# Mutating a minibinder against penicillinase repressor

The target is the penicillinase repressor of Bacillus licheniformis.

Target sequence: MKKIPQISDAELEVMKVIWKHSSINTNEVIKELSKTSTWSPKTIQTMLLRLIKKGALNHHKEGRVFVYTPNIDESDYIEVKSHSFLNRFYNGTLNSMVLNFLENDQLSGEEINELYQILEEHKNRKKE

Starting binder: SNFYERAGRAIRRILEKSKNPILREVLKFLLWFLANIEKLEKEGKDEKKDRLFDLMAELVPLIRAASEIGEAAAQ

Co-folded model of the target and the binder:
Amino acid sequence: MKKIPQISDAELEVMKVIWKHSSINTNEVIKELSKTSTWSPKTIQTMLLRLIKKGALNHHKEGRVFVYTPNIDESDYIEVKSHSFLNRFYNGTLNSMVLNFLENDQLSGEEINELYQILEEHKNRKKE
Amino acid sequence: SNFYERAGRAIRRILEKSKNPILREVLKFLLWFLANIEKLEKEGKDEKKDRLFDLMAELVPLIRAASEIGEAAAQ
């Protein structure tokens, strides 16, 4: 099973831009991230370099500019993170949740059923 | 489609009401999950999408059980 490198929340925002475009140069990454963040171009460039060092991102030159491509598949990242979350939940988070329900206002059974129906509805849906 | 919009709205509504920090983390994860699953659907990766949905559907019965235990114990 291929290992997915640990990616910070900030670095993940950079990867989302890369995954969306499949191939994108430095200035375009900066432009896209300026729509949702206040990070400086220098900070963004540092994050790009860290992602390359971690093996999450590749780069090559096209003319005089660097172009970035993802080295990890977004779908594999989603799958690994989902499994990691579920494993953590079973290994202790559930007990903590019970304790917090004893101490705090609780979610209604109807709200929980709504979550359940959303997930079950998906099992019965066909792509539209 | 409207499914992901409805699901996201429902989860955000619940998240805004909850004071349970663990439940809040789970709901935030589900929002992240749904957004990414919608993306997989658009890319035609239906097998992975369906497998991941089945995996996440395991959380809801556990959340229900935790809520019921907490409610009963508070009585």
């Amino acid at each position: 099973m291929k290992k997915i490198p640990q990616i910070s929340d900030a670095e993940l925002e950079v990867m989302k831009v890369i995954w969306k475009h499949s191939s994108i140069n430095t200035n375009e990454v900066i432009k896209e991230l300026s729509k949702t963040s206040t990070w400086s171009p220098k900070t963004i460039q540092t994050m790009l370099l860290r992602l390359i060092k971690k093996g999450a991102l590749n780069h090559h030159k096209e003319g005089r500019v660097f172009v970035y491509t993802p080295n990890i598949d977004e779908s594999d990242y989603i799958e690994v993170k989902s499994h990691s979350f579920l494993n953590r939940f079973y290994n202790g988070t559930l007990n903590s949740m019970v304790l917090n329900f004893l101490e705090n206002d609780q979610l209604s059974g109807e709200e929980i059923n709504e979550l359940y129906q959303i997930l079950e509805e998906h099992k019965n849906r066909k792509k539209e | 489609s409207n499914f992901y919009e409805r699901a996201g709205r429902a989860i955000r509504r619940i998240l805004e009401k909850s004071k349970n920090p663990i439940l809040r983390e789970v709901l935030k994860f589900l929002l992240w999950f749904l957004a990414n699953i919608e993306k997989l659907e658009k890319e035609g990766k239906d097998e992975k999408k369906d497998r991941l949905f089945d995996l996440m559907a395991e959380l809801v019965p556990l959340i229900r059980a935790a809520s019921e235990i907490g409610e009963a114990a508070a009585q």

Every structure and binding outcome here is a computational prediction, and none has been measured in an assay.

## 1. Ala57Ile/Leu62Ala/Ser67Val

All three mutations lie on binder helix 3. Ala57 grazes target Leu119, Leu62 rests against Phe89, Tyr90 and Leu94, and Ser67 meets Phe101 and hydrogen-bonds to the Leu107 backbone.

The design ranks higher than the start and becomes the incumbent. Ile57 now sits firmly on Leu119, and Ala62 keeps the leucine's partners. Val67 gives up the hydrogen bond but contacts Phe101, Leu107, Ser108 and Ile112. Better burial of nonpolar target surface is the likely benefit, though no single mutation can be credited.

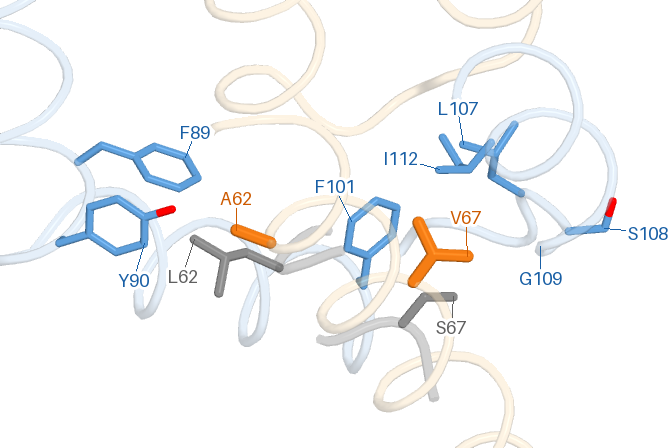
Ser67Val and Leu62Ala near target Phe89, Tyr90, Phe101 and Leu107, with old side chains gray, new ones orange and target residues blue. Here and below, any dashes link polar atoms that lie close in one sampled model; a bond that most other predictions lack is treated as absent in the text.

## 2. Ile14Leu/Phe29Leu/Ala62Met/Ile63Val

On binder helix 1, Ile14 nestles among target Leu107, Glu111, Ile112 and Leu115. On helix 2, Phe29 covers target Ile78, Lys81, Ser82 and Phe85. Ala62 faces Phe89, Tyr90 and Leu94, and Ile63 touches Ile112.

The predicted loss is large, and the incumbent stays. The binder cannot be placed reliably, so there are no new contacts to explain it. Since every replacement is hydrophobic, side-chain shape may be what matters.

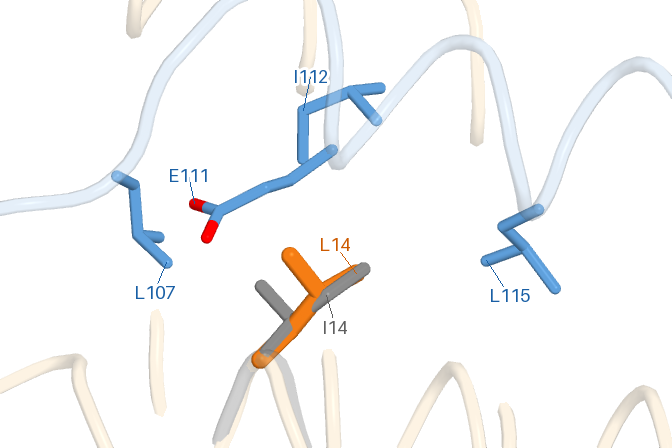
Ile14Leu with target Leu107, Glu111, Ile112 and Leu115.

## 3. Phe3Thr/Phe53Val/Leu55His

Binder Phe3, on helix 1, and Phe53, on helix 3, both lean on target Leu119 and His122, with Phe3 also reaching Ile118 and Phe53 reaching Lys123. Leu55 contacts target His83.

This is expected to be a much weaker binder and is dropped. Again no dependable complex emerges. Removing two rings from the same target patch could be costly, as could a more polar residue at 55.

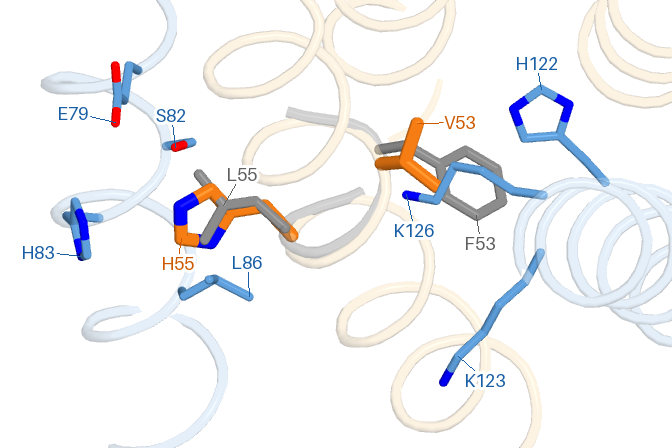
Leu55His and Phe53Val with target Ser82, His83, His122 and Lys123.

## 4. Phe33Gln/Val67Ala

Phe33, on binder helix 2, lies against target Ile78 and Ser82. Val67 occupies the patch formed by target Phe101, Leu107, Ser108 and Ile112.

The pair is predicted to stabilize the complex and is carried forward. Gln33 hydrogen-bonds to Ser82, while Ala67 only brushes Phe101 and Ile112. An amide plausibly suits the serine hydroxyl better than a phenyl ring does, but the two mutations are not tested separately.

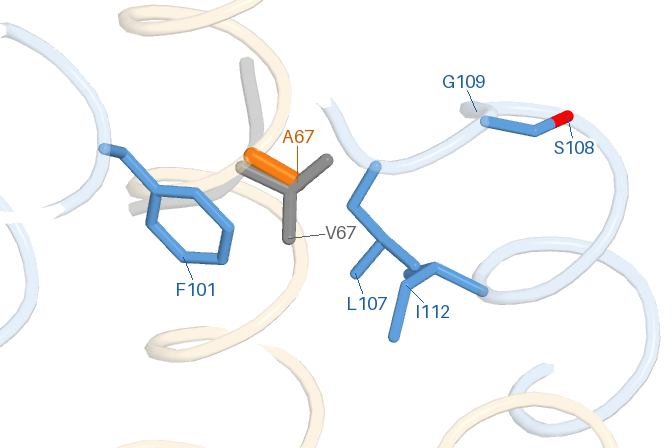
Val67Ala with target Phe101, Leu107, Ser108 and Ile112.

## 5. Phe3Ser/Arg51Lys/Glu71Asn

Phe3 covers target Ile118, Leu119 and His122. On binder helix 3, Arg51 forms a salt bridge with target Glu79, and Glu71 skims Gln106 and Gly109.

The design ranks lower and is set aside. Ser3 hydrogen-bonds to His122 but leaves both aliphatic partners, Lys51 scarcely reaches Glu79, and Asn71 remains peripheral. Binder Tyr4 also picks up His122, yet the new polar contacts apparently cannot repay the lost packing and salt bridge.

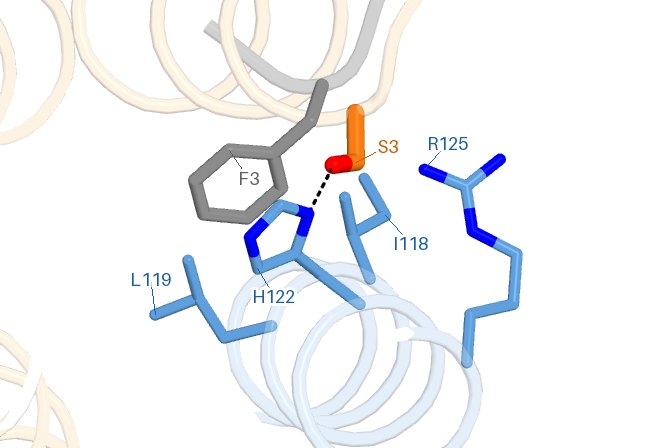
Phe3Ser with target Ile118, Leu119, His122 and Arg125.

## 6. Phe3Asn/Arg6Phe/Ile22Ser/Gln33Ser

Binder Phe3 and Arg6 share target Ile118, and Arg6 also pairs with Glu121. Ile22, early in helix 2, contacts target Thr93, Ser96 and Met97, while Gln33 bonds to Ser82.

This is probably a predicted loss, and the incumbent is retained. Asn3 makes only glancing contact with Glu121 and Arg125, Phe6 and Ser33 find no lasting partner, and Ser22 keeps Ser96 and Met97. Losing nonpolar contact, a salt bridge and a hydrogen bond could account for a decline.

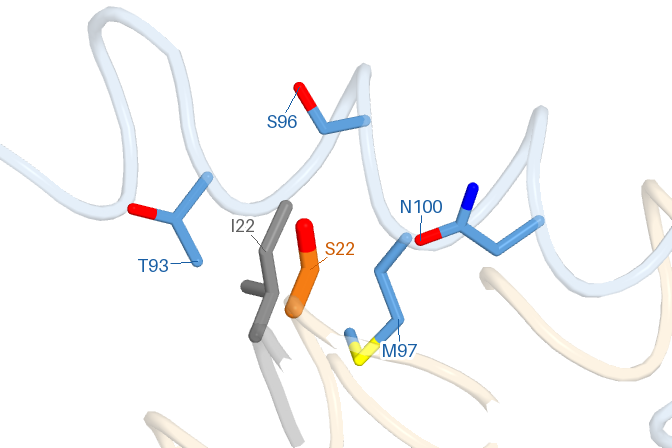
Ile22Ser with target Thr93, Ser96, Met97 and Asn100.

## 7. Lys17Ile/Phe29Val/Ile63Trp/Ala73Ile

Lys17, on binder helix 1, forms a salt bridge with target Glu111. Phe29 lies over Ser82 and Phe85, Ile63 meets Ile112, and Ala73, near the binder's C-terminus, just reaches Leu102.

Together these mutations are expected to hurt, so none is kept. Trp63 spans target Phe89, Met97 and Ile112, Ile17 contacts Leu107 and Glu111, and Ile73 grazes Val98. However, the salt bridge is gone and Val29 retains only Phe85. Those losses may outweigh the added contact, or the bulky indole may disturb the fit.

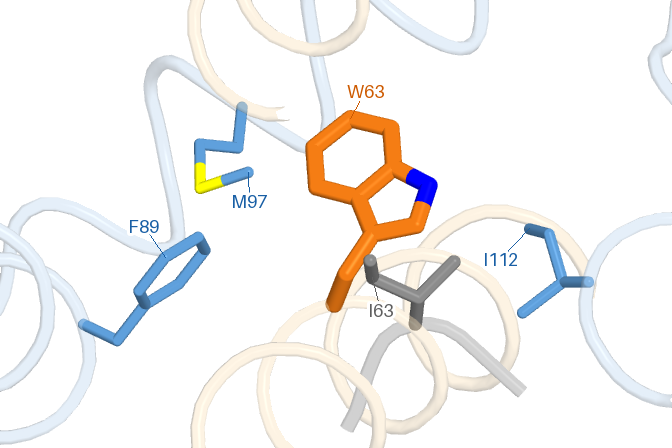
Ile63Trp with target Phe89, Met97 and Ile112.

## 8. Phe29Leu/Leu52His/Met56Lys/Val60Ile

Phe29 again starts on target Ser82 and Phe85. Along binder helix 3, Leu52 contacts target Ile78 and Glu79, Met56 brushes Leu119, and Val60 meets Tyr116 and Leu119.

The design ranks far below the incumbent and is discarded. The binder shifts on the target: Leu29 touches Lys81, Ser82 and Phe85, His52 bonds to the Ser75 backbone, and Ile60 keeps only Tyr116. Lys56 hovers near Leu119, His122 and Lys123. Putting polar and charged groups on a hydrophobic helix face may be what unseats it.

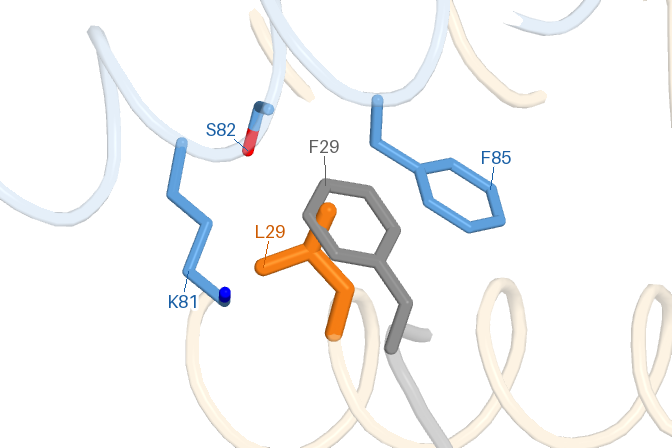
Phe29Leu with target Lys81, Ser82 and Phe85.

## 9. Gln33Ser/Lys39Arg/Ile57Tyr/Arg64Asn

On binder helix 2, Gln33 bonds to target Ser82 and Lys39 pairs with Glu74. On helix 3, Ile57 rests on target Leu119 and Lys123, while Arg64 lies along Ile112 and Tyr116 and hydrogen-bonds to Asn113.

A weaker binder is expected, leaving the incumbent in place. Arg39 preserves the salt bridge, and Tyr57 hydrogen-bonds to His122 and the Leu119 backbone. Ser33 and Asn64 both lose their hydrogen bonds, presumably for lack of reach, and binder Phe3 slips off Leu119. Any of these losses could contribute.

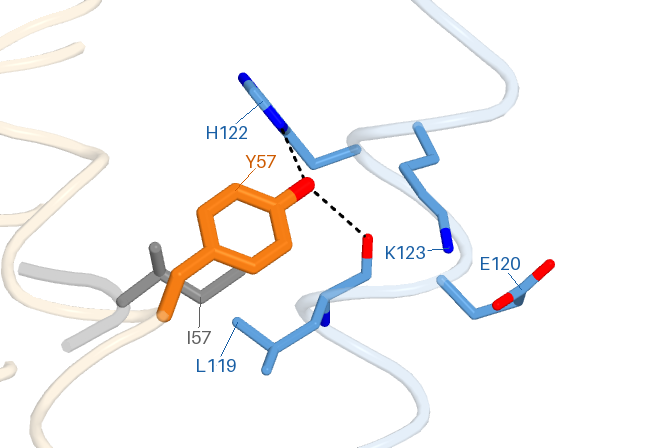
Ile57Tyr with target Leu119, Glu120, His122 and Lys123.

## 10. Leu23Ile/Asn36Gln/Phe53Leu/Ala67Val

On binder helix 2, Leu23 contacts target Met97 and Phe101, and Asn36 touches Ile78. Phe53 spreads across target Leu119, His122, Lys123 and Lys126, and Ala67 lightly meets Phe101 and Ile112.

The result is a predicted gain and a new incumbent. Ile23 moves to target Val98, as do binder Asn20 and Ile22. Gln36 reaches Glu74, Ser75 and Ile78, Val67 engages Leu107 and Ser108, and Leu53 only grazes His122. A better seating of helix 2 may offset the lost ring. Position 67 has now gone both ways in improved designs, so its own preference is unresolved.

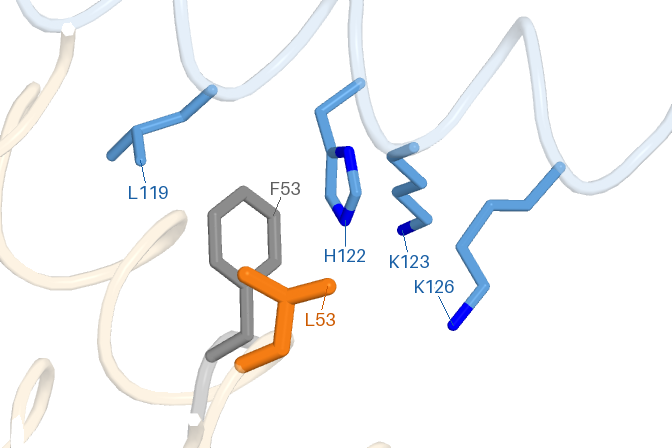
Phe53Leu with target Leu119, His122, Lys123 and Lys126.

## 11. Ala10Ile/Val26Thr

Ala10, on binder helix 1, touches target Leu115. Val26, on helix 2, sits against target Phe85 and Phe89.

These mutations are predicted to destabilize the complex and are not adopted. Ile10 adds Glu114 and Ile118, but binder Phe3 loses Ile118 and Ile14 loses Leu115, suggesting that the larger residue crowds its neighbors. Thr26 keeps both rings, though it may pay a price for burying a hydroxyl beside them.

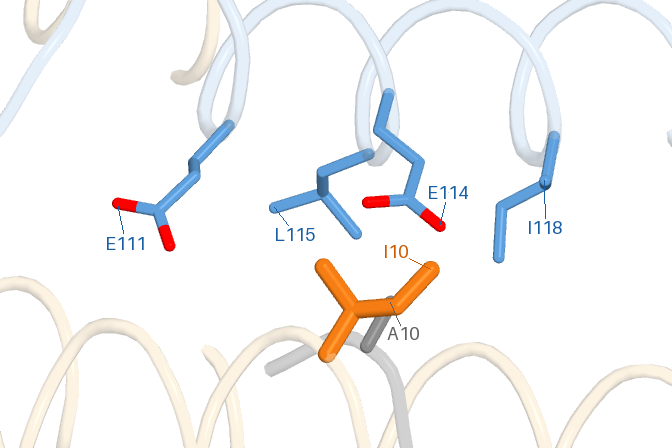
Ala10Ile with target Glu111, Glu114, Leu115 and Ile118.

## 12. Ile14Ala/Phe29Leu/Trp32Arg

Ile14 fills the patch between target Leu107, Glu111, Ile112 and Leu115, and Phe29 covers Ile78, Lys81, Ser82 and Phe85. One turn on, binder Trp32 contacts target Leu12, Lys16, Trp19, Tyr77 and Ile78 and hydrogen-bonds to Glu74.

The design ranks lower, and the incumbent holds. Ala14 retains only Leu107, and Leu29 only Lys81. Arg32 gains a salt bridge to Glu74 but puts its positive charge beside Lys16. Reduced hydrophobic burial, perhaps with some repulsion, is the likely cause.

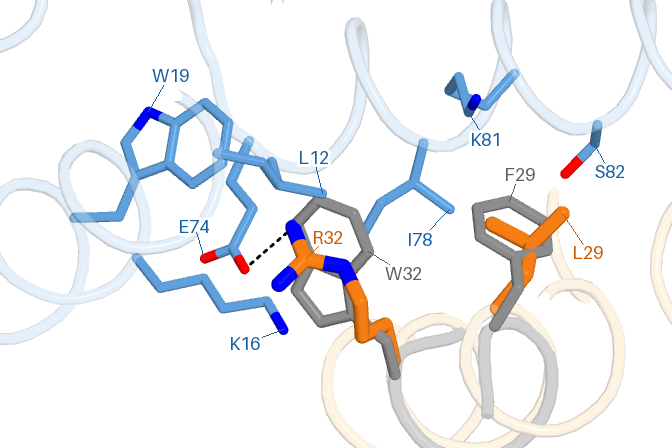
Trp32Arg and Phe29Leu with target Lys16, Trp19, Glu74, Ile78 and Lys81.

## 13. Phe29Asp/Gln36Ser/Lys48His

Phe29 spans the target helix from Ile78 to Phe85, and Gln36 contacts Glu74, Ser75 and Ile78. Lys48, on binder helix 3, bridges target Asp73 and Asp76.

This combination is expected to hurt badly and is rejected. No trustworthy binding arrangement is available to inspect. A carboxylate would be costly to bury against Ile78 and Phe85, and a mostly neutral histidine would probably replace lysine poorly between two acids.

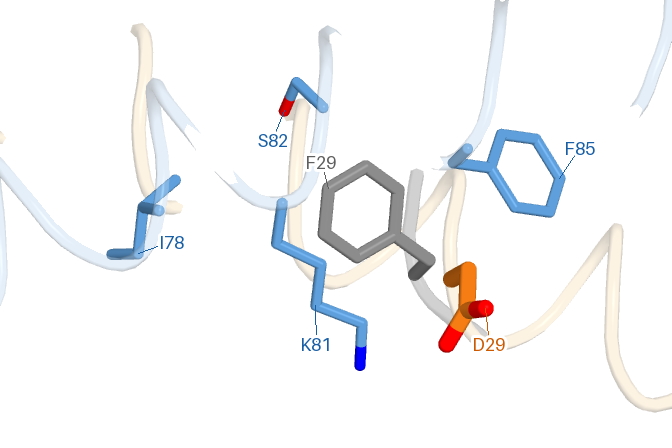
Phe29Asp with target Ile78, Lys81, Ser82 and Phe85.

## 14. Ile22Gly/Arg51Asn/Gly70Leu

Ile22 now sits among target Met97, Val98 and Phe101, and Arg51 pairs with Glu79. Gly70, late in binder helix 3, lies at the edge of target Leu99 and Leu102.

A large predicted loss leaves the incumbent unchanged. Gly22 and Asn51 have no persistent target contacts, and binder Asn20, Pro21 and Ile23 lose interactions with Val98 or Phe101. Leu70 gains Met97, apparently too little to compensate. Glycine may also loosen the start of helix 2.

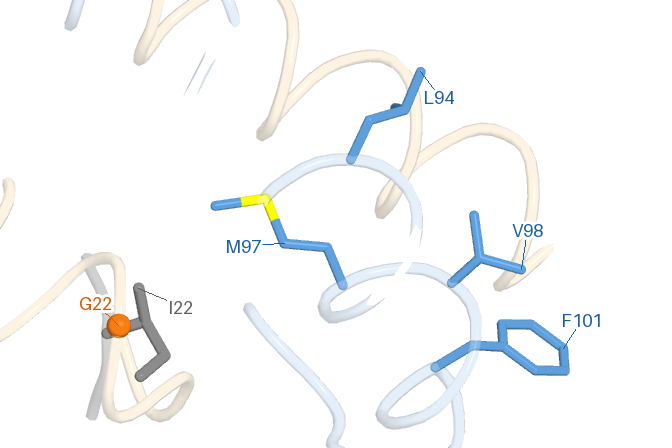
Ile22Gly with target Leu94, Met97, Val98 and Phe101.

## The best design and what the predictions favor

Design 10 is the best overall, accumulating Leu23Ile/Phe33Gln/Asn36Gln/Phe53Leu/Ala57Ile/Leu62Ala/Ser67Val. It is expected to be a much stronger binder than the start, although confidence in its modelled interface is moderate.

Final binder: SNFYERAGRAIRRILEKSKNPIIREVLKFLLWQLAQIEKLEKEGKDEKKDRLLDLMIELVPAIRAAVEIGEAAAQ

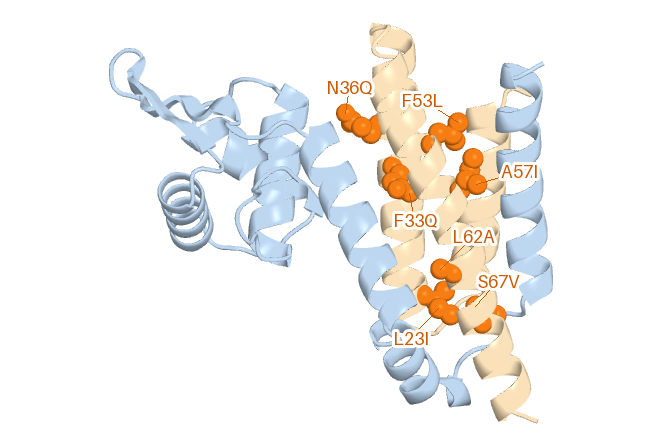
The final complex, with the target pale blue, the binder pale orange and side chains that differ from the start as orange spheres.

Because mutations always come in groups, the preferences at individual positions are inferences. The predictions favor a closely fitted hydrophobic face, with aromatic residues at binder positions 3, 29 and 32. Phe3 covers target Ile118 and Leu119, Phe29 covers Ile78 and Phe85, and Trp32 reaches Trp19 and Tyr77. Every design replacing Phe29 ranks lower, even with leucine. Branched aliphatic residues complete the face: binder Ile14 by target Leu115, Ile22 and Ile23 by Val98, Val26 by Phe85 and Phe89, Leu52 by Ile78, and Ile57 by Leu119.

Around that face, the predictions favor polar side chains long enough to reach their partners, with binder Gln33 bonding to target Ser82 and Arg64 to Asn113. They also favor keeping binder Arg6, Lys17, Lys48 and Arg51 opposite the target's acidic residues. Leucine at 53, alanine at 62, and alanine or valine at 67 are all tolerated. They disfavor shrinking the main hydrophobic anchors, putting polar groups in their place, and adding bulk at binder positions 10 or 63, even when the larger residue touches more of the target.